# Varying a minibinder against y4eO

The surface to be covered on y4eO, an uncharacterized protein from Sinorhizobium fredii, consists of one face of a helix, a neighbouring strand and nearby loops. It mixes nonpolar side chains with charged ones, and its partner here is a 65-residue helical minibinder. All structures and shifts in binding described below are computed from predicted interfaces, not measured.

Target sequence: MEAHMPAVAEMLKASEAAVVSRVSLRDVNRVIDEHILPEAFVSLDNGRHVLAGACSLIAFYFESARRLTSEERLFAIRIAEGRLARARTLPWSALLREDWTVHHEFLTIDLMPFMRGASERLDDLAAAREIVTSSPDILGGTPVVRGTRVPVYDVAASVAAGHSVERMLEAWPSLDAEKIRLASIYAEANPLRGRRRVFGDLPEGSVIVSDRRVARRRKTG

Starting binder: MTVEELDKEFEEYYQIFKKYDGDDKLLKDLAASFGDMRAWYVKRGMIDKEIFEKRMKEFLKKKFQ

The predicted pose of the binder on its target:
């Protein structure tokens, strides 16, 4: 994946960081609120943002809670923060060739899987961004899968509803399994604001079709 | 890299670790972090090892006498 993968130093909005870290948005917000990451890796100026490379540390923080004490986890994070700060100008390929083991007394803590995992998920994020386009000429600017008129959020809502890939390809023959997967990633990274009905809804037919993602299941649940 | 840049980075690390560590752990953890920093910069020829160690010792002496 040579395309537009976020650089190690790119600031990701919190919802993007959640996707890359494989944690909930709430978990990202908690990491920020509890100051688990240094202020240098976080920005609050225009909404919450997190350094892309730091998503590896977020993933480690939550994954390691079952195996390591709080002190061991925080020690490893502080050492890794220093390495990451120094490595932030490296391309991901070079960063992944560095030593990401941390030694704490008799423990060796290997952070490489988390660095690699973040890099892989950033590739997915970049790919998801590439398959989505918005144009005033297409459904009033609604984000669609590039080369089609299929709304990305409708595809993502179908995935969230548990529909099979086969069913979705029957409904949207212009897609393939990869585009469906990437649409889901895009929607998670760019969630619609909560359901805030500012005024009346569109007619049932048009809104419900494009608004499948608005919790048709939630209304019945 | 310059000595001024190195001293600035030491100060930044001091402020970070001071925020998280209690007084009894701060020196130990900071020294470990500076060792990691030394390995990075010296390996890449960005600063001489002896210069790094001199600046580190002076910084820690100033903060922890």
């Amino acid at each position: 994946m040579e395309a537009h993968m976020p650089a190690v130093a790119e600031m990701l909005k919190a919802s993007e960081a959640a996707v890359v870290s494989r944690v909930s948005l709430r978990d990202v917000n908690r990491v920020i609120d509890e100051h688990i990451l240094p202020e240098a890796f976080v920005s609050l100026d225009n909404g919450r943002h997190v350094l892309a490379g730091a998503c590896s540390l977020i993933a480690f923080y939550f994954e390691s809670a079952r195996r390591l004490t709080s002190e061991e986890r925080l020690f490893a994070i502080r050492i890794a923060e220093g390495r990451l700060a120094r490595a932030r100008t490296l391309p991901w390929s070079a960063l992944l060739r560095e030593d990401w083991t941390v030694h704490h007394e008799f423990l060796t803590i290997d952070l490489m899987p988390f660095m690699r995992g973040a890099s892989e998920r950033l590739d997915d994020l970049a790919a998801a961004r590439e398959i989505v386009t918005s144009s005033p000429d297409i459904l009033g600017g609604t984000p669609v899968v590039r080369g089609t008129r299929v709304p990305v959020y409708d595809v993502a809502a179908s995935v969230a509803a548990g529909h099979s890939v086969e069913r979705m390809l029957e409904a949207w023959p212009s897609l393939d399994a990869e585009k469906i997967r990437l649409a889901s990633i895009y929607a998670e990274a760019n969630p619609l604001r909560g359901r805030r009905r500012v005024f009346g809804d569109l007619p049932e037919g048009s809104v419900i079709v494009s608004d499948r993602r608005v919790a048709r299941r939630r209304k019945t649940g | 890299m310059t000595v001024e840049e190195l001293d600035k980075e030491f100060e930044e690390y001091y402020q970070i670790f001071k925020k998280y560590d209690g007084d009894d752990k701060l020196l130990k953890d900071l020294a470990a972090s500076f060792g990691d920093m030394r390995a990075w910069y010296v390996k890449r020829g960005m600063i001489d090892k002896e210069i790094f160690e001199k600046r580190m010792k002076e910084f820690l002496k100033k903060k922890f006498q």

Each round alters the template, meaning the best design so far.

## Round 1: aspartate 29 to glutamine, serine 33 to valine

Both positions lie in the binder's second helix. The starting design cannot be placed reliably on the target, so their original contacts are unknown. Predicted affinity increases, and the variant becomes the template. Val33 rests against the target's Ile79, while Gln29 finds no lasting partner. The nonpolar contact is a plausible reason, although the two changes are not tested separately.

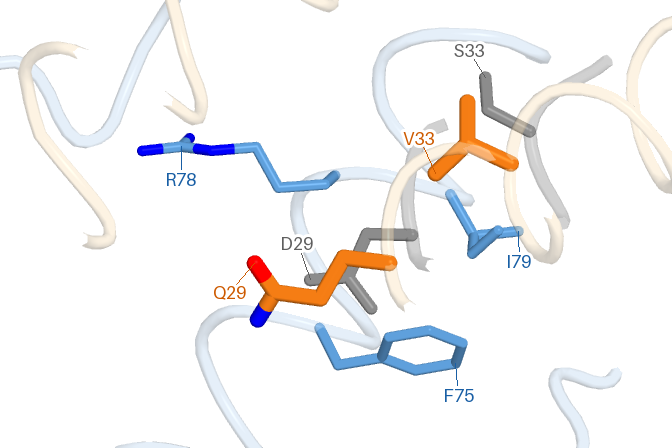
Serine 33 to valine and aspartate 29 to glutamine, with old side chains gray, new ones orange, and target Phe75, Arg78 and Ile79 blue. Throughout, dashed lines are the polar contacts of just the one model drawn; the text goes by what most predictions agree on, which may be fewer bonds.

## Round 2: tryptophan 40 to glutamate

In the second helix, Trp40 lies against target Arg83, Arg86, Ala87 and Glu98. With glutamate, predicted affinity decreases sharply, so tryptophan stays. No dependable binding position emerges. The change probably sacrifices a broad packing surface while bringing negative charge close to the target's Glu98.

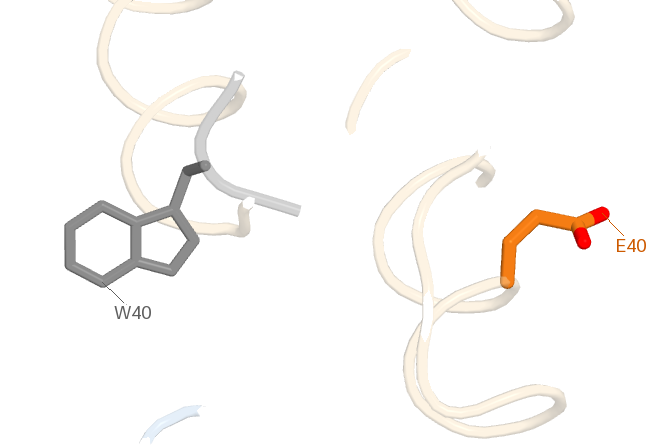
Tryptophan 40 to glutamate, with the old binder overlaid on the new pose.

## Round 3: aspartate 21 to tyrosine

Asp21, in the loop between the binder's helices, forms a salt bridge with target Arg78. The tyrosine variant comes out behind in the prediction and is set aside. Tyr21 touches target Leu74 instead, and nearby contacts rearrange, with binder Lys25 no longer packing against target Glu71. A bulky ring may fit this loop poorly.

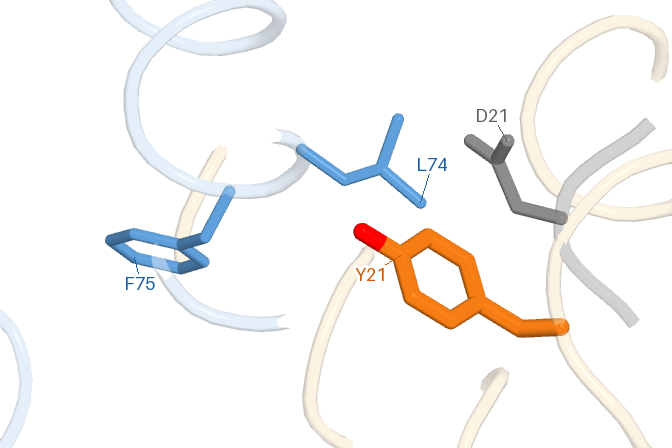
Aspartate 21 to tyrosine near target Leu74 and Phe75, with the binders overlaid.

## Round 4: aspartate 21 to threonine

The same aspartate, paired with target Arg78, now gives way to a small neutral residue. Predicted affinity is essentially unchanged, and the template keeps Asp21. Thr21 has no persistent target contact, but binder Tyr13 and Tyr20 gain hydrogen bonds to the target. The salt bridge therefore seems dispensable, which points to bulk as tyrosine's problem.

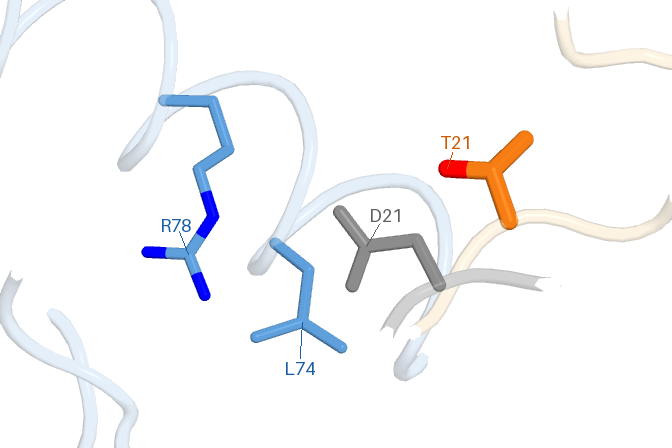
Aspartate 21 to threonine beside target Leu74 and Arg78.

## Round 5: alanine 32 to tyrosine

Ala32, on the second helix, touches target Phe75. Tyrosine comes out ahead in the prediction and is carried forward. It contacts the target's Phe75, Ile79, Val102 and His103, and hydrogen-bonds to the His103 backbone. The gain likely comes from spanning the target's helix and strand, which a methyl group is too short to do.

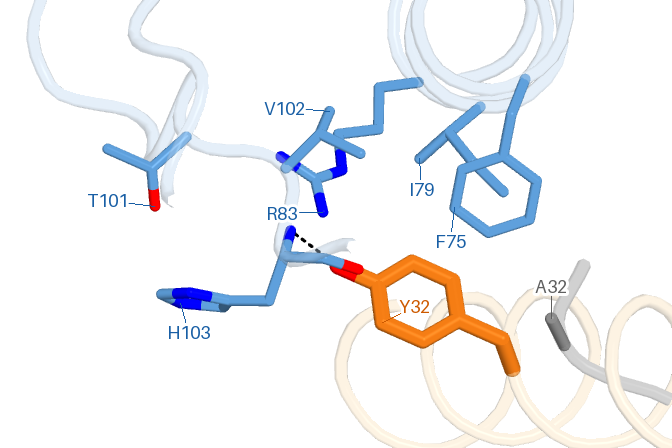
Alanine 32 to tyrosine among target Phe75, Ile79, Val102 and His103.

## Round 6: phenylalanine 17 to tyrosine, tyrosine 32 to glutamate

Phe17, in the first helix, leans on target Arg78, while Tyr32 reaches from target Phe75 to His103. Predicted affinity decreases steeply, and neither change is kept. The binder's placement becomes uncertain. Putting a charge where a ring met nonpolar side chains is a likely cause, but the added hydroxyl at position 17 may also matter.

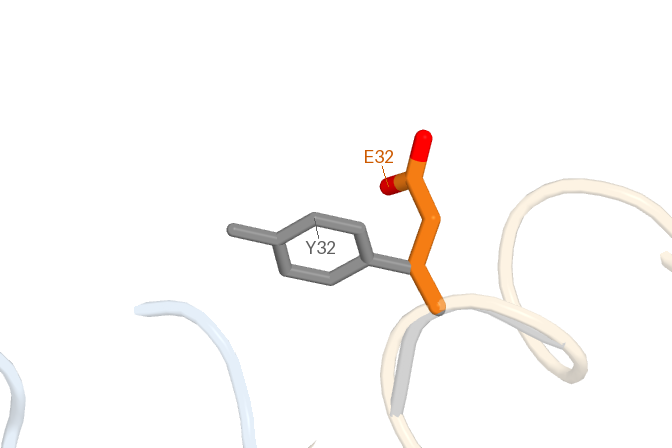
Tyrosine 32 to glutamate, with the old binder superposed on the new pose.

## Round 7: aspartate 21 to tyrosine, aspartate 36 to glutamate

In the current template, Asp21 has no regular partner on the target, whereas Asp36, in the second helix, forms salt bridges with target Arg83 and Arg86. The pair comes out far behind in the prediction and is dropped. No trustworthy complex is obtained, so contacts cannot show which change is responsible.

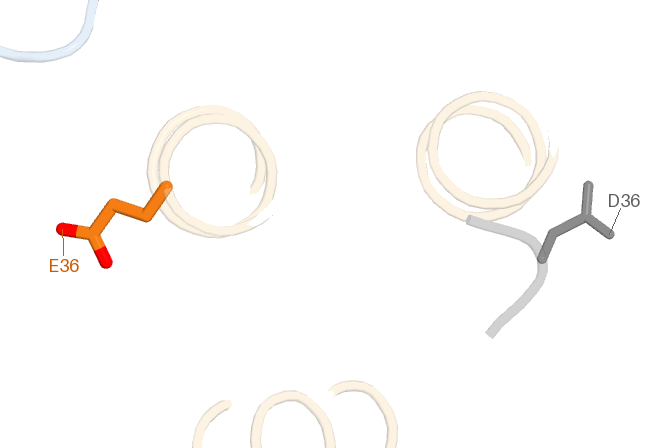
Aspartate 36 to glutamate, with the old binder laid over the new pose.

## Round 8: aspartate 21 to tyrosine

Asp21, still without a stable target contact, is now changed alone in the template containing Tyr32. A large decrease in predicted affinity follows, and aspartate remains. The binder has no well-defined position. Since there is no steady salt bridge to lose, the tyrosine itself probably interferes, and it could be enough to explain round 7.

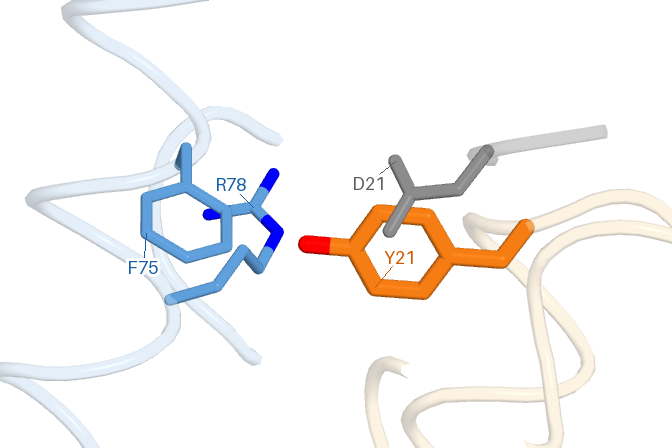
Aspartate 21 to tyrosine near target Phe75 and Arg78.

## Round 9: tryptophan 40 to tyrosine

Binder Trp40 now sits against target Arg86, Ala87 and Glu98. Predicted affinity increases with tyrosine, which enters the template. The binder shifts, and Tyr40 meets target Arg83 and Asp99. In the first helix, Glu12 gains a salt bridge to target Arg86 and Tyr13 a hydrogen bond to the backbone of target Ile79, though some contacts elsewhere disappear. The smaller ring may let the whole binder settle more favorably.

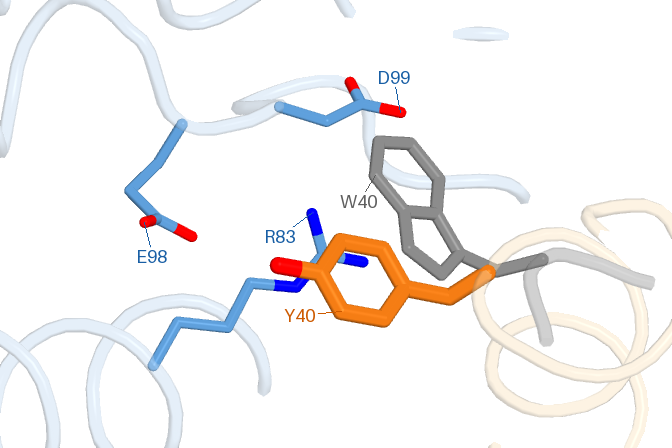
Tryptophan 40 to tyrosine beside target Arg83, Glu98 and Asp99, with the binders overlaid.

## Round 10: isoleucine 16 to tyrosine

Ile16, in the first helix, nestles against target Arg78 and Glu81. The prediction puts tyrosine far behind, so isoleucine is retained. Tyr16 touches target Pro38 and hydrogen-bonds to target Arg78 and the His35 backbone. However, the binder moves, and its Glu9 and Glu12 lose their salt bridges to target Arg86. Accommodating the ring apparently costs more than its new contacts return.

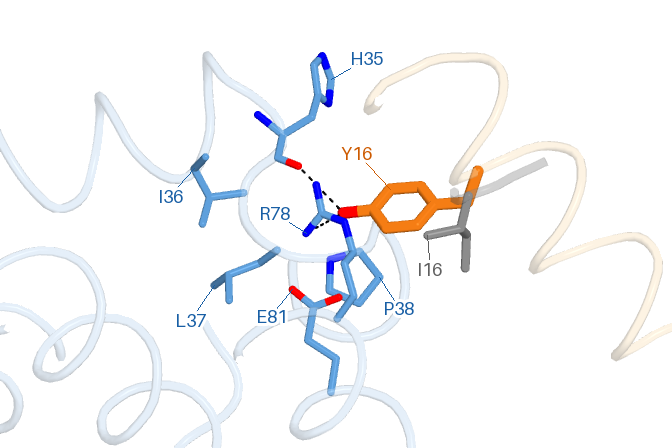
Isoleucine 16 to tyrosine near target His35, Pro38, Arg78 and Glu81, with the binders overlaid.

## Round 11: glutamate 12 to lysine, aspartate 36 to glutamate

Binder Glu12 pairs with target Arg86. Binder Asp36 now touches the target's Ile79, forms a salt bridge with its Arg83 and hydrogen-bonds to its His103 backbone. Predicted affinity decreases greatly, and the template stands. No reliable arrangement is found. Lysine may repel Arg86, and glutamate may be too long for aspartate's niche, but these effects cannot be separated.

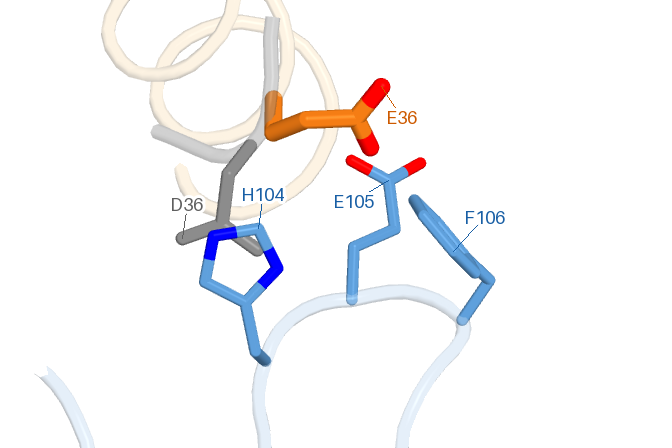
Aspartate 36 to glutamate near target His104, Glu105 and Phe106, with the binders overlaid.

## Round 12: aspartate 21 to proline, aspartate 36 to histidine

In this template, Asp21 again pairs with target Arg78, while Asp36 links target Arg83 and His103. The variant comes out far behind in the prediction and is discarded. Its contacts are unresolved. Proline could strain the loop, and histidine lacks the negative charge that suits arginine, so either might be responsible.

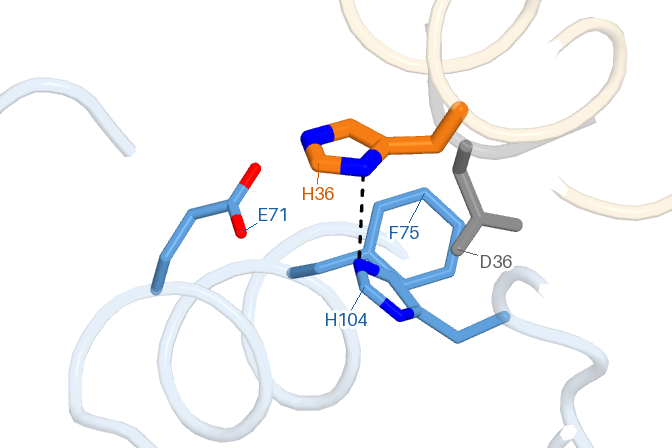
Aspartate 36 to histidine near target Glu71, Phe75 and His104, with the binders overlaid.

## Round 13: aspartate 36 to leucine

Here Asp36, the partner of target Ile79, Arg83 and His103, is the only residue changed. Predicted affinity decreases sharply, leaving the template as it is. The variant cannot be positioned with any certainty. Leucine resembles aspartate in shape but can form neither the salt bridge nor a side-chain hydrogen bond, suggesting that polar chemistry is what this site needs.

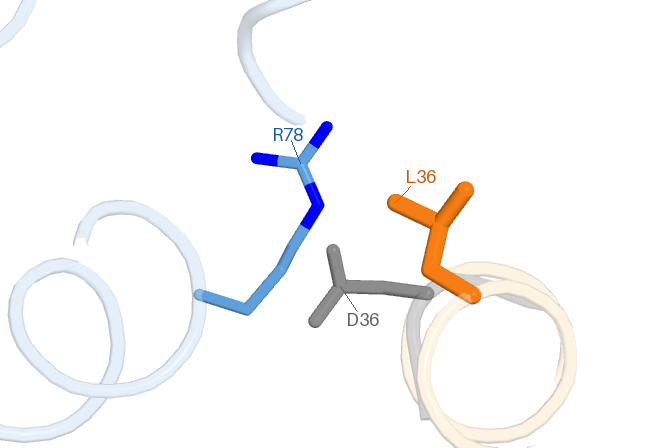
Aspartate 36 to leucine near target Arg78, with the binders overlaid.

## Round 14: lysine 19 to arginine, arginine 44 to leucine

Lys19, in the first helix, forms a salt bridge with target Glu81. Arg44, in the loop after the second helix, forms another with target Asp99. Together the changes come out far behind in the prediction, and both are abandoned. The binding geometry is unclear. Leucine removes a charge whereas arginine preserves one, making position 44 the likelier, though unproven, cause.

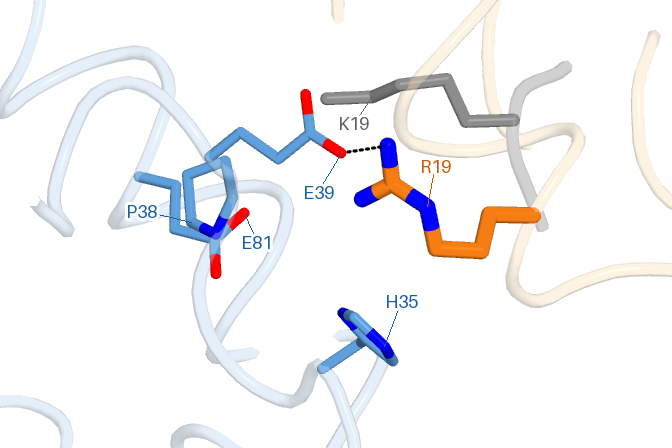
Lysine 19 to arginine near target His35, Pro38, Glu39 and Glu81.

## Round 15: tyrosine 40 to histidine

Binder Tyr40 rests on target Arg83 and Asp99. With histidine, predicted affinity increases greatly, giving a new template. His40 keeps both contacts and adds a hydrogen bond to Asp99, while binder Tyr13 gains one to target Arg86. The compact ring probably places a hydrogen-bond donor where the carboxylate can accept it without giving up packing.

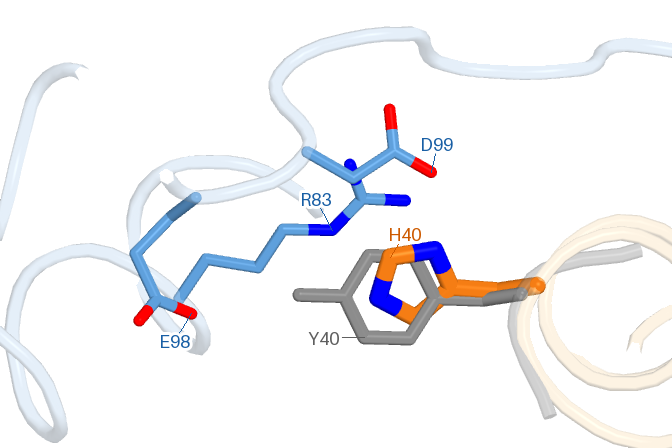
Tyrosine 40 to histidine beside target Arg83, Glu98 and Asp99.

## Round 16: tyrosine 32 to glutamate

Binder Tyr32 now lies against target Phe75, His104 and Glu105, and hydrogen-bonds to Glu105. Glutamate comes out far behind in the prediction, so tyrosine stays. No credible bound position remains. The change likely removes aromatic packing and sets like charges side by side, and it could alone account for round 6.

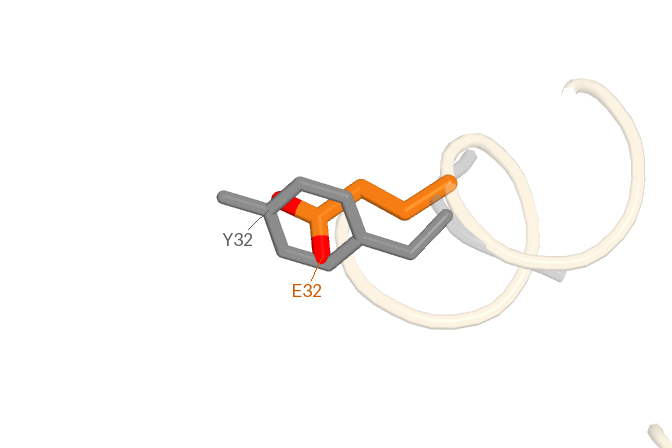
Tyrosine 32 to glutamate, with the old binder aligned to the new pose.

## What y4eO wants from a binder

The best design overall is the template from round 15, which comes out far ahead of the start in the prediction and has a confidently modelled interface. It carries Gln29, Tyr32, Val33 and His40.

Final binder: MTVEELDKEFEEYYQIFKKYDGDDKLLKQLAYVFGDMRAHYVKRGMIDKEIFEKRMKEFLKKKFQ

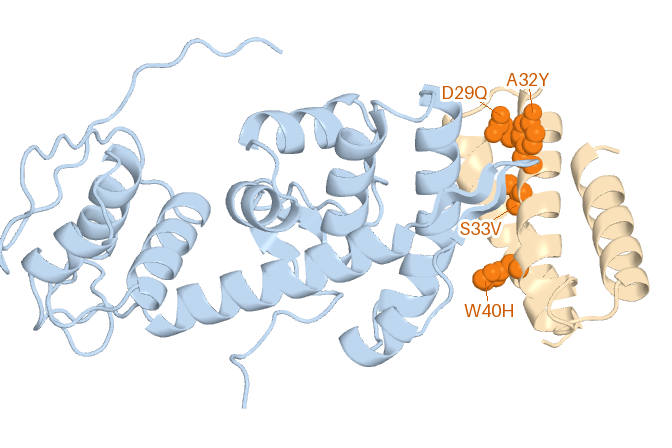
The final complex, with the target pale blue, the binder pale orange and side chains that differ from the start as orange spheres.

The predictions favor a nonpolar centre bordered by matched polar groups. Binder Phe17, Tyr32 and Val33 together cover target Phe75 and Ile79, with tyrosine preferred at position 32 over alanine or glutamate. Aspartate suits position 36, where it joins target Arg83 to the His103 backbone. At position 40, histidine leads tyrosine, which leads tryptophan, suggesting a preference for a small ring that can hydrogen-bond to target Asp99.

Around the edge, binder Glu9, Glu12 and Tyr13 engage target Arg86, while binder Lys19, Gln29 and Arg44 meet target Glu81, Glu71 and Asp99, respectively. These pairings look worth preserving, although none of these binder residues is changed in isolation.

The predictions disfavor glutamate at binder positions 32 and 40, leucine at 36, and tyrosine at 16 and 21. Isoleucine serves better at position 16, and a small residue such as aspartate or threonine at position 21.